The target is an ABM domain-containing protein from Micrococcaceae.

Target sequence: MFARVSTYRPAPDSTGAPSGETVNQVLALPGCRGIYYLLGKANTSLSITLWDDEEALAGSRQEADRIRSETSAEQHMEVLGVDEFDVLVQHLKE

Starting nanobody, numbered sequentially along the chain: QVQLVESGGGSVQAGGSLRLSCAASGNISSIYAMGWFRQGPGKEREGVASILIGSGSTYYTDSVKGRFTISQDNAKNTIYLQMNSLKPEDTAMYFCAGSERYGLGRYFYRAVSYWGRGTQVTVSS

Computed backbone of the complex, before any changes:
């Protein structure tokens, strides 16, 4: 399992978190396993997308970049960084 | 299109309680956050409380924390605002709001997609 983590800084007039439509677009990408969107207390936010394998992670990169560019502009958020990771441990209790 | 219909407003003495309801109908699958705003006489509309429909995470403005509780019944597509220990300054038209975005607090009220018609709450001293 792989992750892409995007870090944002909201502008003072930011509209904030993603639309449900945007979340659904990401979840529909081939090999997407899920998404977290996190609001930080220190005027930062994160998105974490999860991918089945390295091919899914790499194959999603172009469309993920397009979605991020459009939504960050719409929401008045600065993209601070985008990083990709191997997931060593995933465990969610029901 | 989504319709929001508030109910439960009325007049009450200070220290009393009221419970507001907001029923959503129409294309409700497009709603990811809901909440309550209020507008007092001669004042601008302000956010009161909001809830994320999926996670159930809540936000309250400081002046109502500990007195008001927002909740949801997703089977009925309805949110509630339980208002306890009411004060005269809580007198306002209360509006239900819905958003197509996952927003809480300031992010919610900047992203409202749908408004209800409002219900009046009057608190006598």
């Amino acid at each position: 399992m792989f992750a892409r983590v995007s870090t944002y800084r909201p502008a003072p007039d930011s509209t904030g978190a993603p639309s449900g439509e945007t979340v659904n677009q990401v979840l529909a990408l081939p090999g997407c396993r899920g998404i977290y969107y996190l609001l930080g207390k220190a005027n930062t936010s994160l998105s974490i997308t999860l991918w089945d394998d390295e091919e899914a992670l790499a194959g999603s990169r172009q469309e993920a970049d397009r979605i991020r560019s459009e939504t960050s502009a719409e929401q008045h958020m600065e993209v601070l960084g985008v990083d990709e990771f191997d997931v060593l441990v995933q465990h969610l209790k029901e | 299109q989504v319709q929001l219909v508030e109910s439960g407003g009325g007049s009450v003495q200070a220290g009393g309680s009221l419970r507001l309801s907001c029923a959503a109908s129409g294309n409700i699958s497009s709603i990811y956050a809901m909440g309550w705003f209020r507008q007092g006489p001669g004042k601008e509309r302000e956010g009161v409380a909001s809830i994320l429909i999926g996670s159930g995470s809540t936000y309250y403005t400081d002046s109502v924390k500990g007195r008001f509780t927002i909740s949801q019944d997703n089977a009925k597509n309805t949110i509630y605002l339980q208002m306890n220990s009411l004060k005269p300054e809580d007198t306002a038209m209360y509006f239900c709001a819905g958003s197509e975005r996952y927003g809480l607090g300031r992010y919610f009220y900047r992203a409202v997609s749908y408004w209800g018609r409002g219900t009046q709450v009057t608190v006598s001293s």

The structures and binding effects discussed here were all calculated by computer; none was measured in a laboratory.

## R101→H with Y102→Q

Both changes fell in CDR3, the binder's long third loop. In the model, R101 lay against P18 and S19 of a target loop and formed a salt bridge with E74 on a helix. Its neighbor Y102 packed on S19, G20 and V23, while its backbone hydrogen-bonded with the backbone of P18.

The variant was predicted to bind far more weakly, so the starting nanobody remained the working design. Neither new side chain could be placed reliably. Glutamine has no aromatic ring to cover the surface that Y102 had covered, which may be part of the reason, but the pair cannot be separated here.

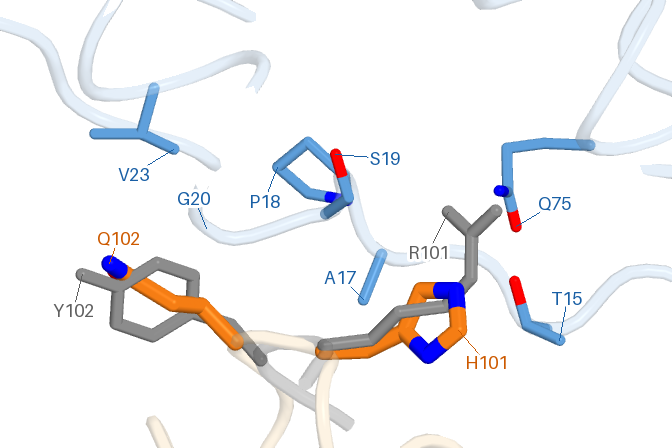
Close-up of R101→H and Y102→Q, with the old side chains in gray, the new ones in orange and target residues including P18, S19, G20 and V23 in blue. Each close-up shows one of several predicted models, with close polar atoms joined by dashes; only those that persist from model to model count as bonds in the text.

## R101→Y

This variant changed position 101 alone. Arginine, with its salt bridge to the target's E74 and its packing on P18 and S19, gave way to tyrosine, which is aromatic and uncharged.

The change was disfavored by the calculation, by a plain margin, and the working design stayed as it was. Y101 had no dependable position in the model. Losing the charge pair with E74 is an obvious suspect, but with no reliable contacts to inspect, that remains a guess.

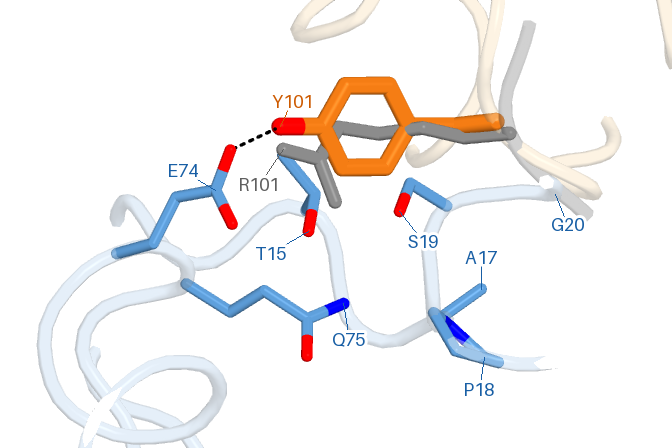
Close-up of R101→Y, with target residues including P18, S19 and E74.

## Y32→F with Y102→V

Y32 sits in CDR1, the binder's first loop, where it packed on the target's G20 and hydrogen-bonded to N24. Phenylalanine keeps the ring but drops the hydroxyl. At position 102, valine replaced the tyrosine that packed on S19, G20 and V23.

The pair scored far below the working design in the prediction and was not carried forward. Neither residue was confidently placed. Valine is greasy but much smaller than tyrosine, so it probably left part of the S19–V23 surface uncovered. The pair alone does not show how much Y32→F contributed.

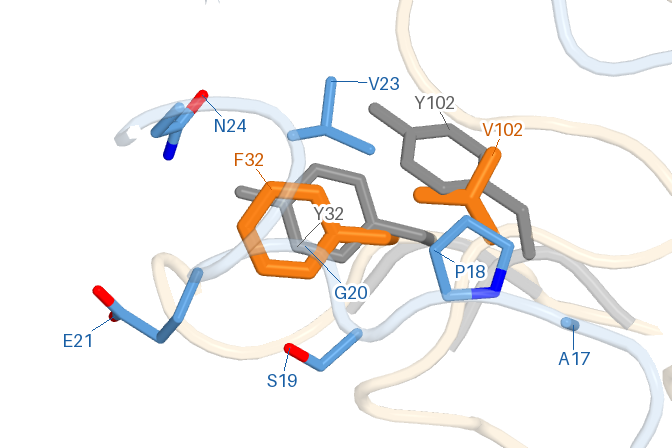
Close-up of Y102→V and Y32→F, with target residues including S19, G20, V23 and N24.

## R101→S with R106→I

Position 101 changed again, this time to a small polar residue that cannot form a salt bridge with the target's E74. Further along CDR3, R106 made only marginal contact with the target's N43 before isoleucine replaced it.

Predicted binding was essentially unchanged, and the working design was kept. S101 only grazed A17, P18, S19 and G20, and I106 had no lasting contact with the target, while Y102 gained packing on P18. The salt bridge therefore does not look indispensable in the model, although an effect of R106→I could have masked its loss.

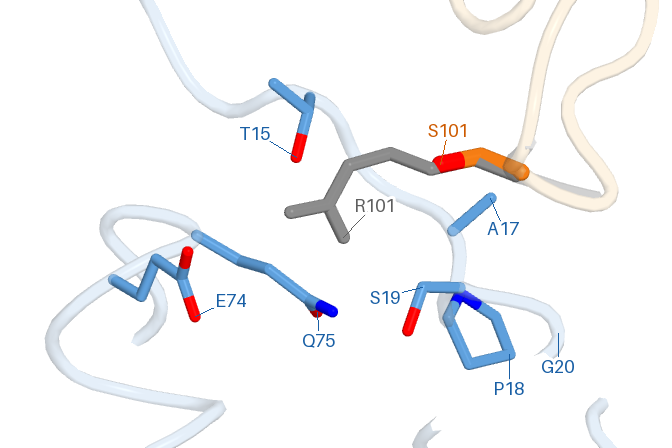
Close-up of R101→S, with target residues including P18, S19, G20 and E74.

## R101→Y with R110→N and S113→A

Tyrosine returned at position 101, now with two other CDR3 changes. R110 had reached the target's 12–14 loop, where its side chain hydrogen-bonded to the backbone of P12 and S14. S113 had no steady contact with the target.

This variant was predicted to bind more tightly, by a plain margin, and all three changes entered the working design. Y101 now packed on T15, P18, S19 and Q75 and hydrogen-bonded to E74. N110 kept the hydrogen bonds to P12 and S14 and added packing on D13 and S14; A113 still touched nothing steadily. Asparagine's shorter side chain may suit this close contact. Since R101→Y alone had been disfavored, the gain seems to depend on the combination, and no single change can claim it.

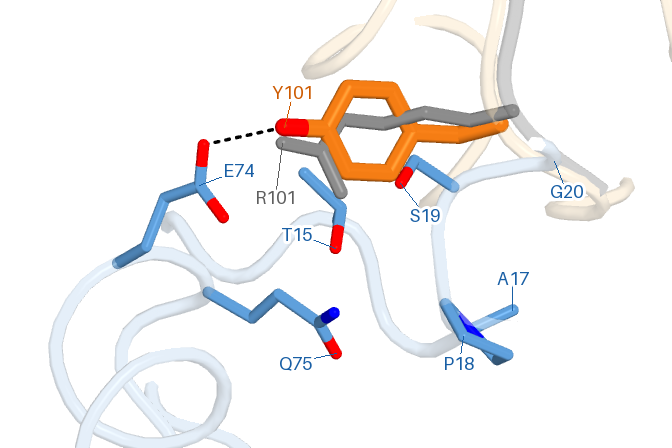
Close-up of R101→Y, with target residues including T15, P18, S19, E74 and Q75.

## Y102→T with A111→Q

Y102 still packed on the target's S19, G20 and V23. A111, near the end of CDR3, is a small residue that packed on T15. Threonine and glutamine replaced them.

The calculation predicted a large loss of affinity, and the working design did not change. Neither replacement settled into a trustworthy position. Threonine, like valine and glutamine before it, lacks an aromatic ring, which may explain part of the loss. The bulkier glutamine at 111 may also have contributed.

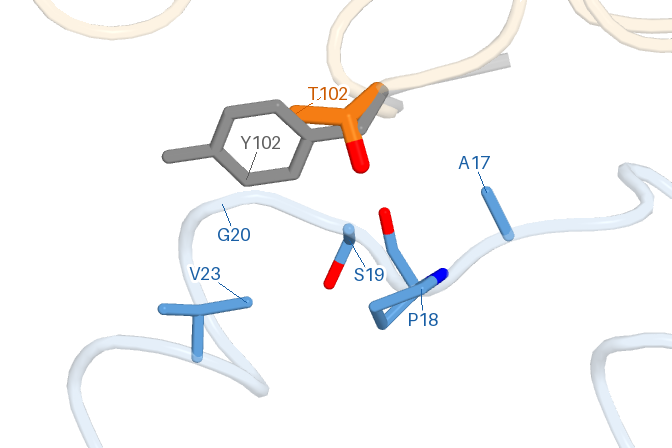
Close-up of Y102→T, laid onto the earlier design's pose, with target residues including P18, S19, G20 and V23.

## E100→P with Y109→G

E100 met the target through its backbone, which hydrogen-bonded with the backbone of G20. Y109 had no steady contact. Proline and glycine are the two residues that most alter how a backbone can bend: proline restricts it and glycine frees it.

The variant was predicted to stabilize the complex by a plain margin, and both changes were carried forward. P100 kept the backbone hydrogen bond with G20, G109 still touched nothing steadily, and Y107 gained packing on S14. These contacts hardly account for the improvement. A better-shaped loop is possible, but the model does not show it directly.

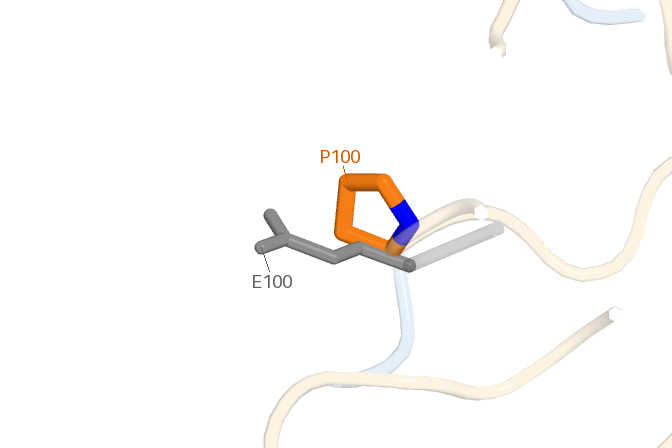
Close-up of E100→P, where no target residue is close enough to be drawn.

## Y32→K

In CDR1, the tyrosine that packed on the target's G20 and hydrogen-bonded to N24 was replaced by lysine, a long, flexible and positively charged residue.

The complex was predicted to be strongly destabilized, and the working design kept its tyrosine. The model could not place K32 with confidence. A likely reason is that lysine has no flat ring to rest against G20.

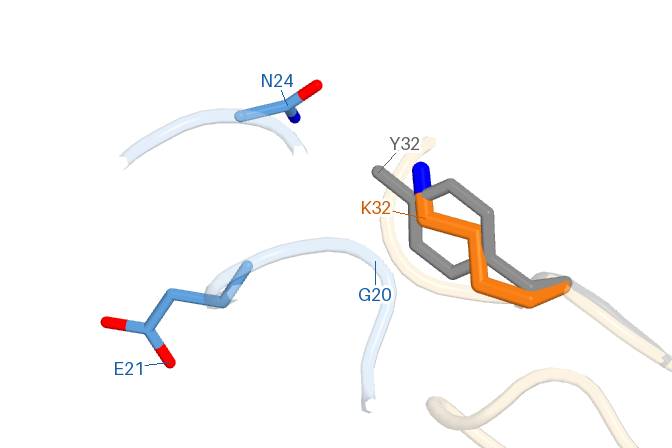
Close-up of Y32→K, laid onto the earlier design's pose, with target residues G20, E21 and N24.

## N110→D

This change swapped asparagine for aspartate, nearly the same in size but negatively charged. N110 had hydrogen-bonded to the backbone of the target's P12 and S14 and packed on D13 and S14.

The variant scored far below the working design in the prediction and was set aside. D110 only grazed S14 and T15, and its hydrogen bonds were gone. Y107 also lost its packing on S14, while Y102 gained some on P18. With size almost constant, charge is the natural suspect: aspartate brings a second negative charge close to the target's D13.

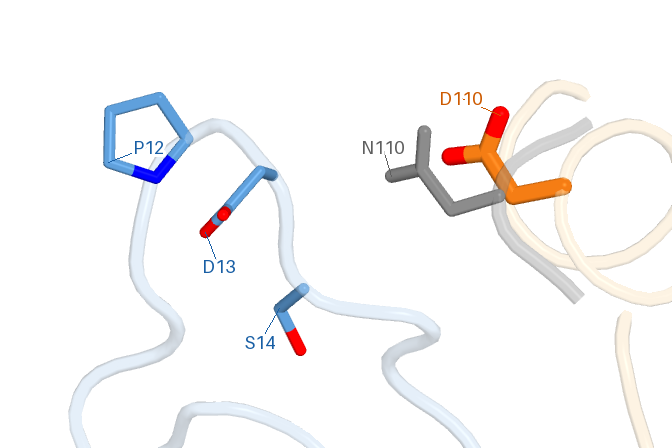
Close-up of N110→D, with target residues P12, D13 and S14.

## Y32→F

Here the CDR1 tyrosine lost only its hydroxyl. The working design's Y32 packed on the target's G20 and hydrogen-bonded to N24.

The calculation found no real difference, so the working design stayed in place. F32 still packed on G20 but no longer bonded to N24. The ring appears to matter more than the hydroxyl. This also makes Y102→V the likelier cause of the earlier loss in the Y32→F pair, though that pair was tested in a different background.

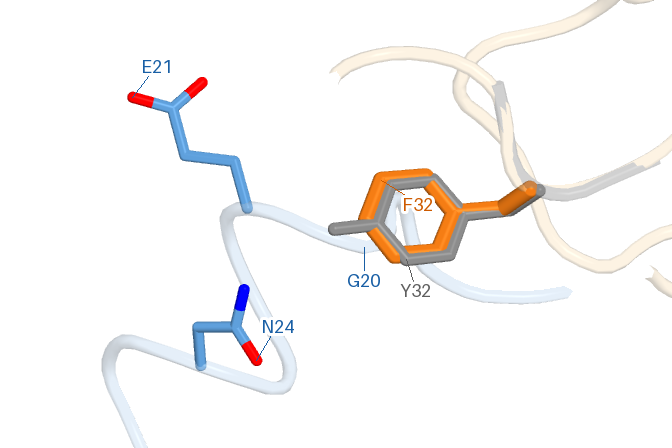
Close-up of Y32→F, with target residues G20, E21 and N24.

## Y32→D with N110→D

Two aspartates were introduced together, one in place of the tyrosine against the target's G20 and one in place of the asparagine at P12, D13 and S14.

A large drop in binding was predicted, and neither change was kept. Neither aspartate had a reliable position. N110→D had already been strongly disfavored alone, so this result says little about Y32→D, although aspartate, like lysine, offers no ring to pack on G20.

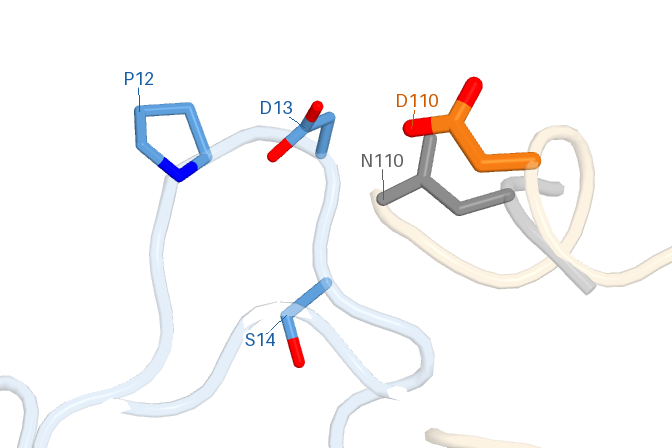
Close-up of N110→D, laid onto the earlier design's pose, with target residues P12, D13 and S14.

## P100→A with N110→R

Alanine replaced the proline whose backbone hydrogen-bonded with the target's G20. Arginine, the starting residue, returned at position 110.

The variant was predicted to bind far more weakly, leaving the working design intact. A100 kept the backbone bond to G20, and R110 kept its bonds to the backbone of P12 and S14. What disappeared was the packing of residue 110 on D13 and S14, along with that of Y107 on P10 and S14. Arginine's bulk may fit this loop less closely, but P100→A could share the blame.

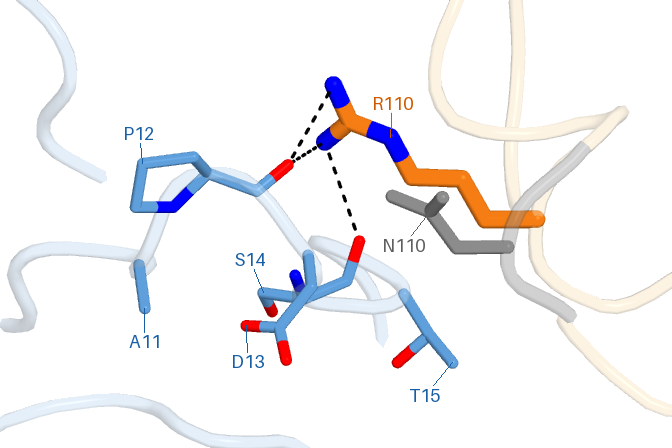
Close-up of N110→R, with target residues including P12, D13 and S14.

## G103→S

G103, in the middle of CDR3, made only marginal contact with the target's T15 and A17. Serine adds a small side chain ending in a hydroxyl.

The change was favored by the calculation, by a plain margin, and S103 joined the working design. Its side chain hydrogen-bonded to the backbone of T15. Glycine has no side chain to make such a bond, and because this change was made alone, the predicted gain belongs to it.

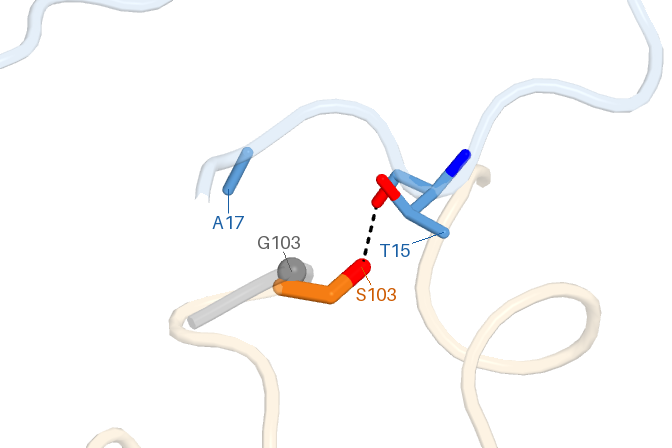
Close-up of G103→S, with target residues T15 and A17.

## Y32→L with P100→K and R106→E

Three positions changed together. Y32 now packed on the target's G20 without the bond to N24, P100 held its backbone bond to G20, and R106 barely reached N43.

The calculation strongly disfavored the variant, and the working design was retained. The whole binder shifted, and none of the three new residues kept steady contact with the target. Y102 lost its packing on S19 and G20, and N110 lost its packing on S14. Leucine is greasy but not aromatic, a plausible weakness at 32, yet the three effects cannot be told apart.

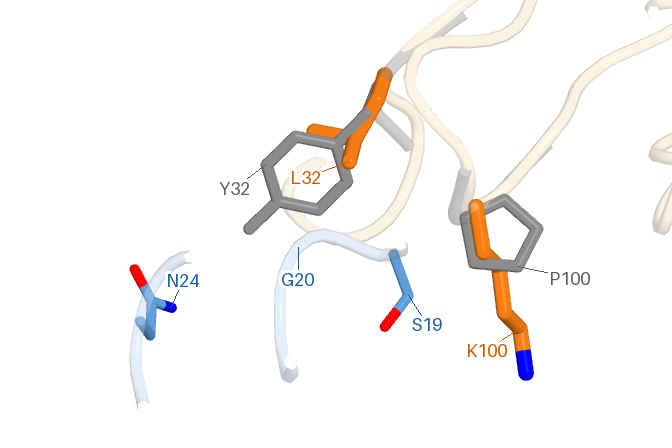
Close-up of Y32→L and P100→K, with target residues S19, G20 and N24.

## Y107→F with A111→P

Y107 was in broad contact with the target, packing on P10, S14, T15, G16 and L39 and hydrogen-bonding to N43. A111 packed on T15. Phenylalanine removes a hydroxyl; proline constrains the backbone.

Predicted binding fell by a large margin, and the working design kept both original residues. Neither new residue was placed with confidence. Phenylalanine cannot form the side-chain hydrogen bond to N43, which may have hurt, but the proline may have been just as costly.

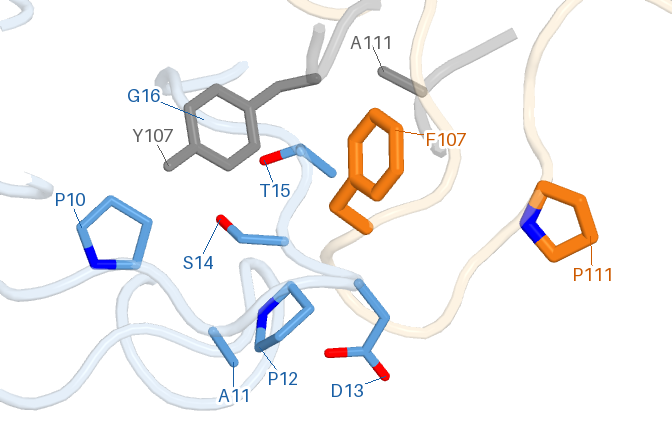
Close-up of Y107→F and A111→P, laid onto the earlier design's pose, with target residues including P10, S14, T15 and G16.

## Y101→P

Y101 packed on the target's T15, P18 and S19 and hydrogen-bonded to E74. Proline replaced it, with no other change.

The complex was predicted to be severely destabilized, and Y101 stayed. The model gave P101 no dependable position. Lost side-chain contacts may not be the whole story, because serine had been tolerated here in an earlier background; proline's restriction of the backbone is a plausible addition.

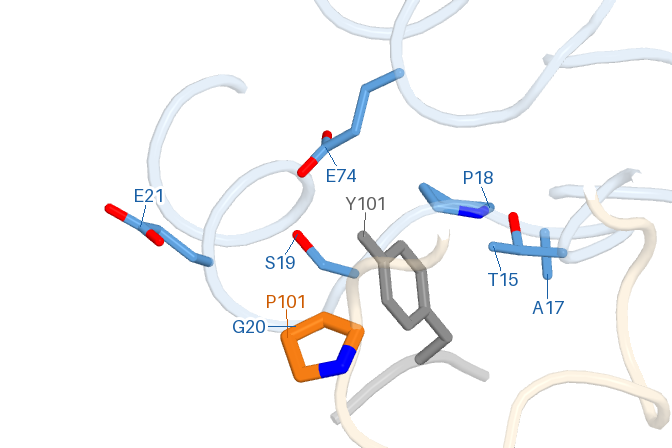
Close-up of Y101→P, laid onto the earlier design's pose, with target residues including T15, P18, S19 and E74.

## The best design

The working design after G103→S was the best overall. It carried E100→P, R101→Y, G103→S, Y109→G, R110→N and S113→A, and was predicted to bind far more tightly than the starting nanobody.

Final sequence: QVQLVESGGGSVQAGGSLRLSCAASGNISSIYAMGWFRQGPGKEREGVASILIGSGSTYYTDSVKGRFTISQDNAKNTIYLQMNSLKPEDTAMYFCAGSPYYSLGRYFGNAVAYWGRGTQVTVSS

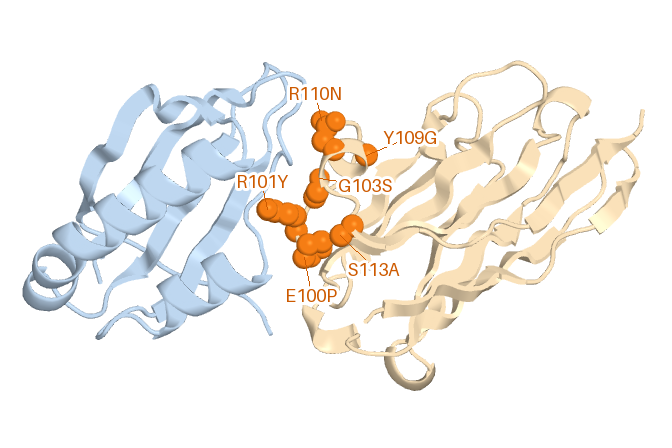
The whole final complex, with the target in pale blue, the binder in pale orange and the side chains that differ from the start as orange spheres.

## What this target wants from a binder

The predictions favor a CDR3 that covers the target's 10–20 stretch, supported by an aromatic residue in CDR1. At 102, they favor tyrosine packed on S19, G20 and V23: glutamine, valine and threonine all came with large losses, though always alongside another change. At 32, an aromatic ring against G20 matters most. Phenylalanine matched tyrosine, while lysine was strongly disfavored.

Position 110 suits a neutral, hydrogen-bonding asparagine near P12, D13 and S14. Aspartate is the clearest choice to avoid; arginine served in the start, but its later return, paired with P100→A, came with a large loss. At 103, a small serine that can bond to the backbone of T15 is favored over glycine.

Position 101 depends on its surroundings. Tyrosine was disfavored alone but belonged to a favored trio, serine was tolerated beside R106→I, and proline should be avoided. At 100, the backbone bond to G20 is worth keeping, though it did not guarantee a good result. Proline there arrived in a favored pair, so its own share is unknown.

The predictions also lean toward keeping tyrosine at 107, with its broad packing and its bond to N43, and a small alanine at 111 against T15. Both lessons are tentative, because neither position was tested alone.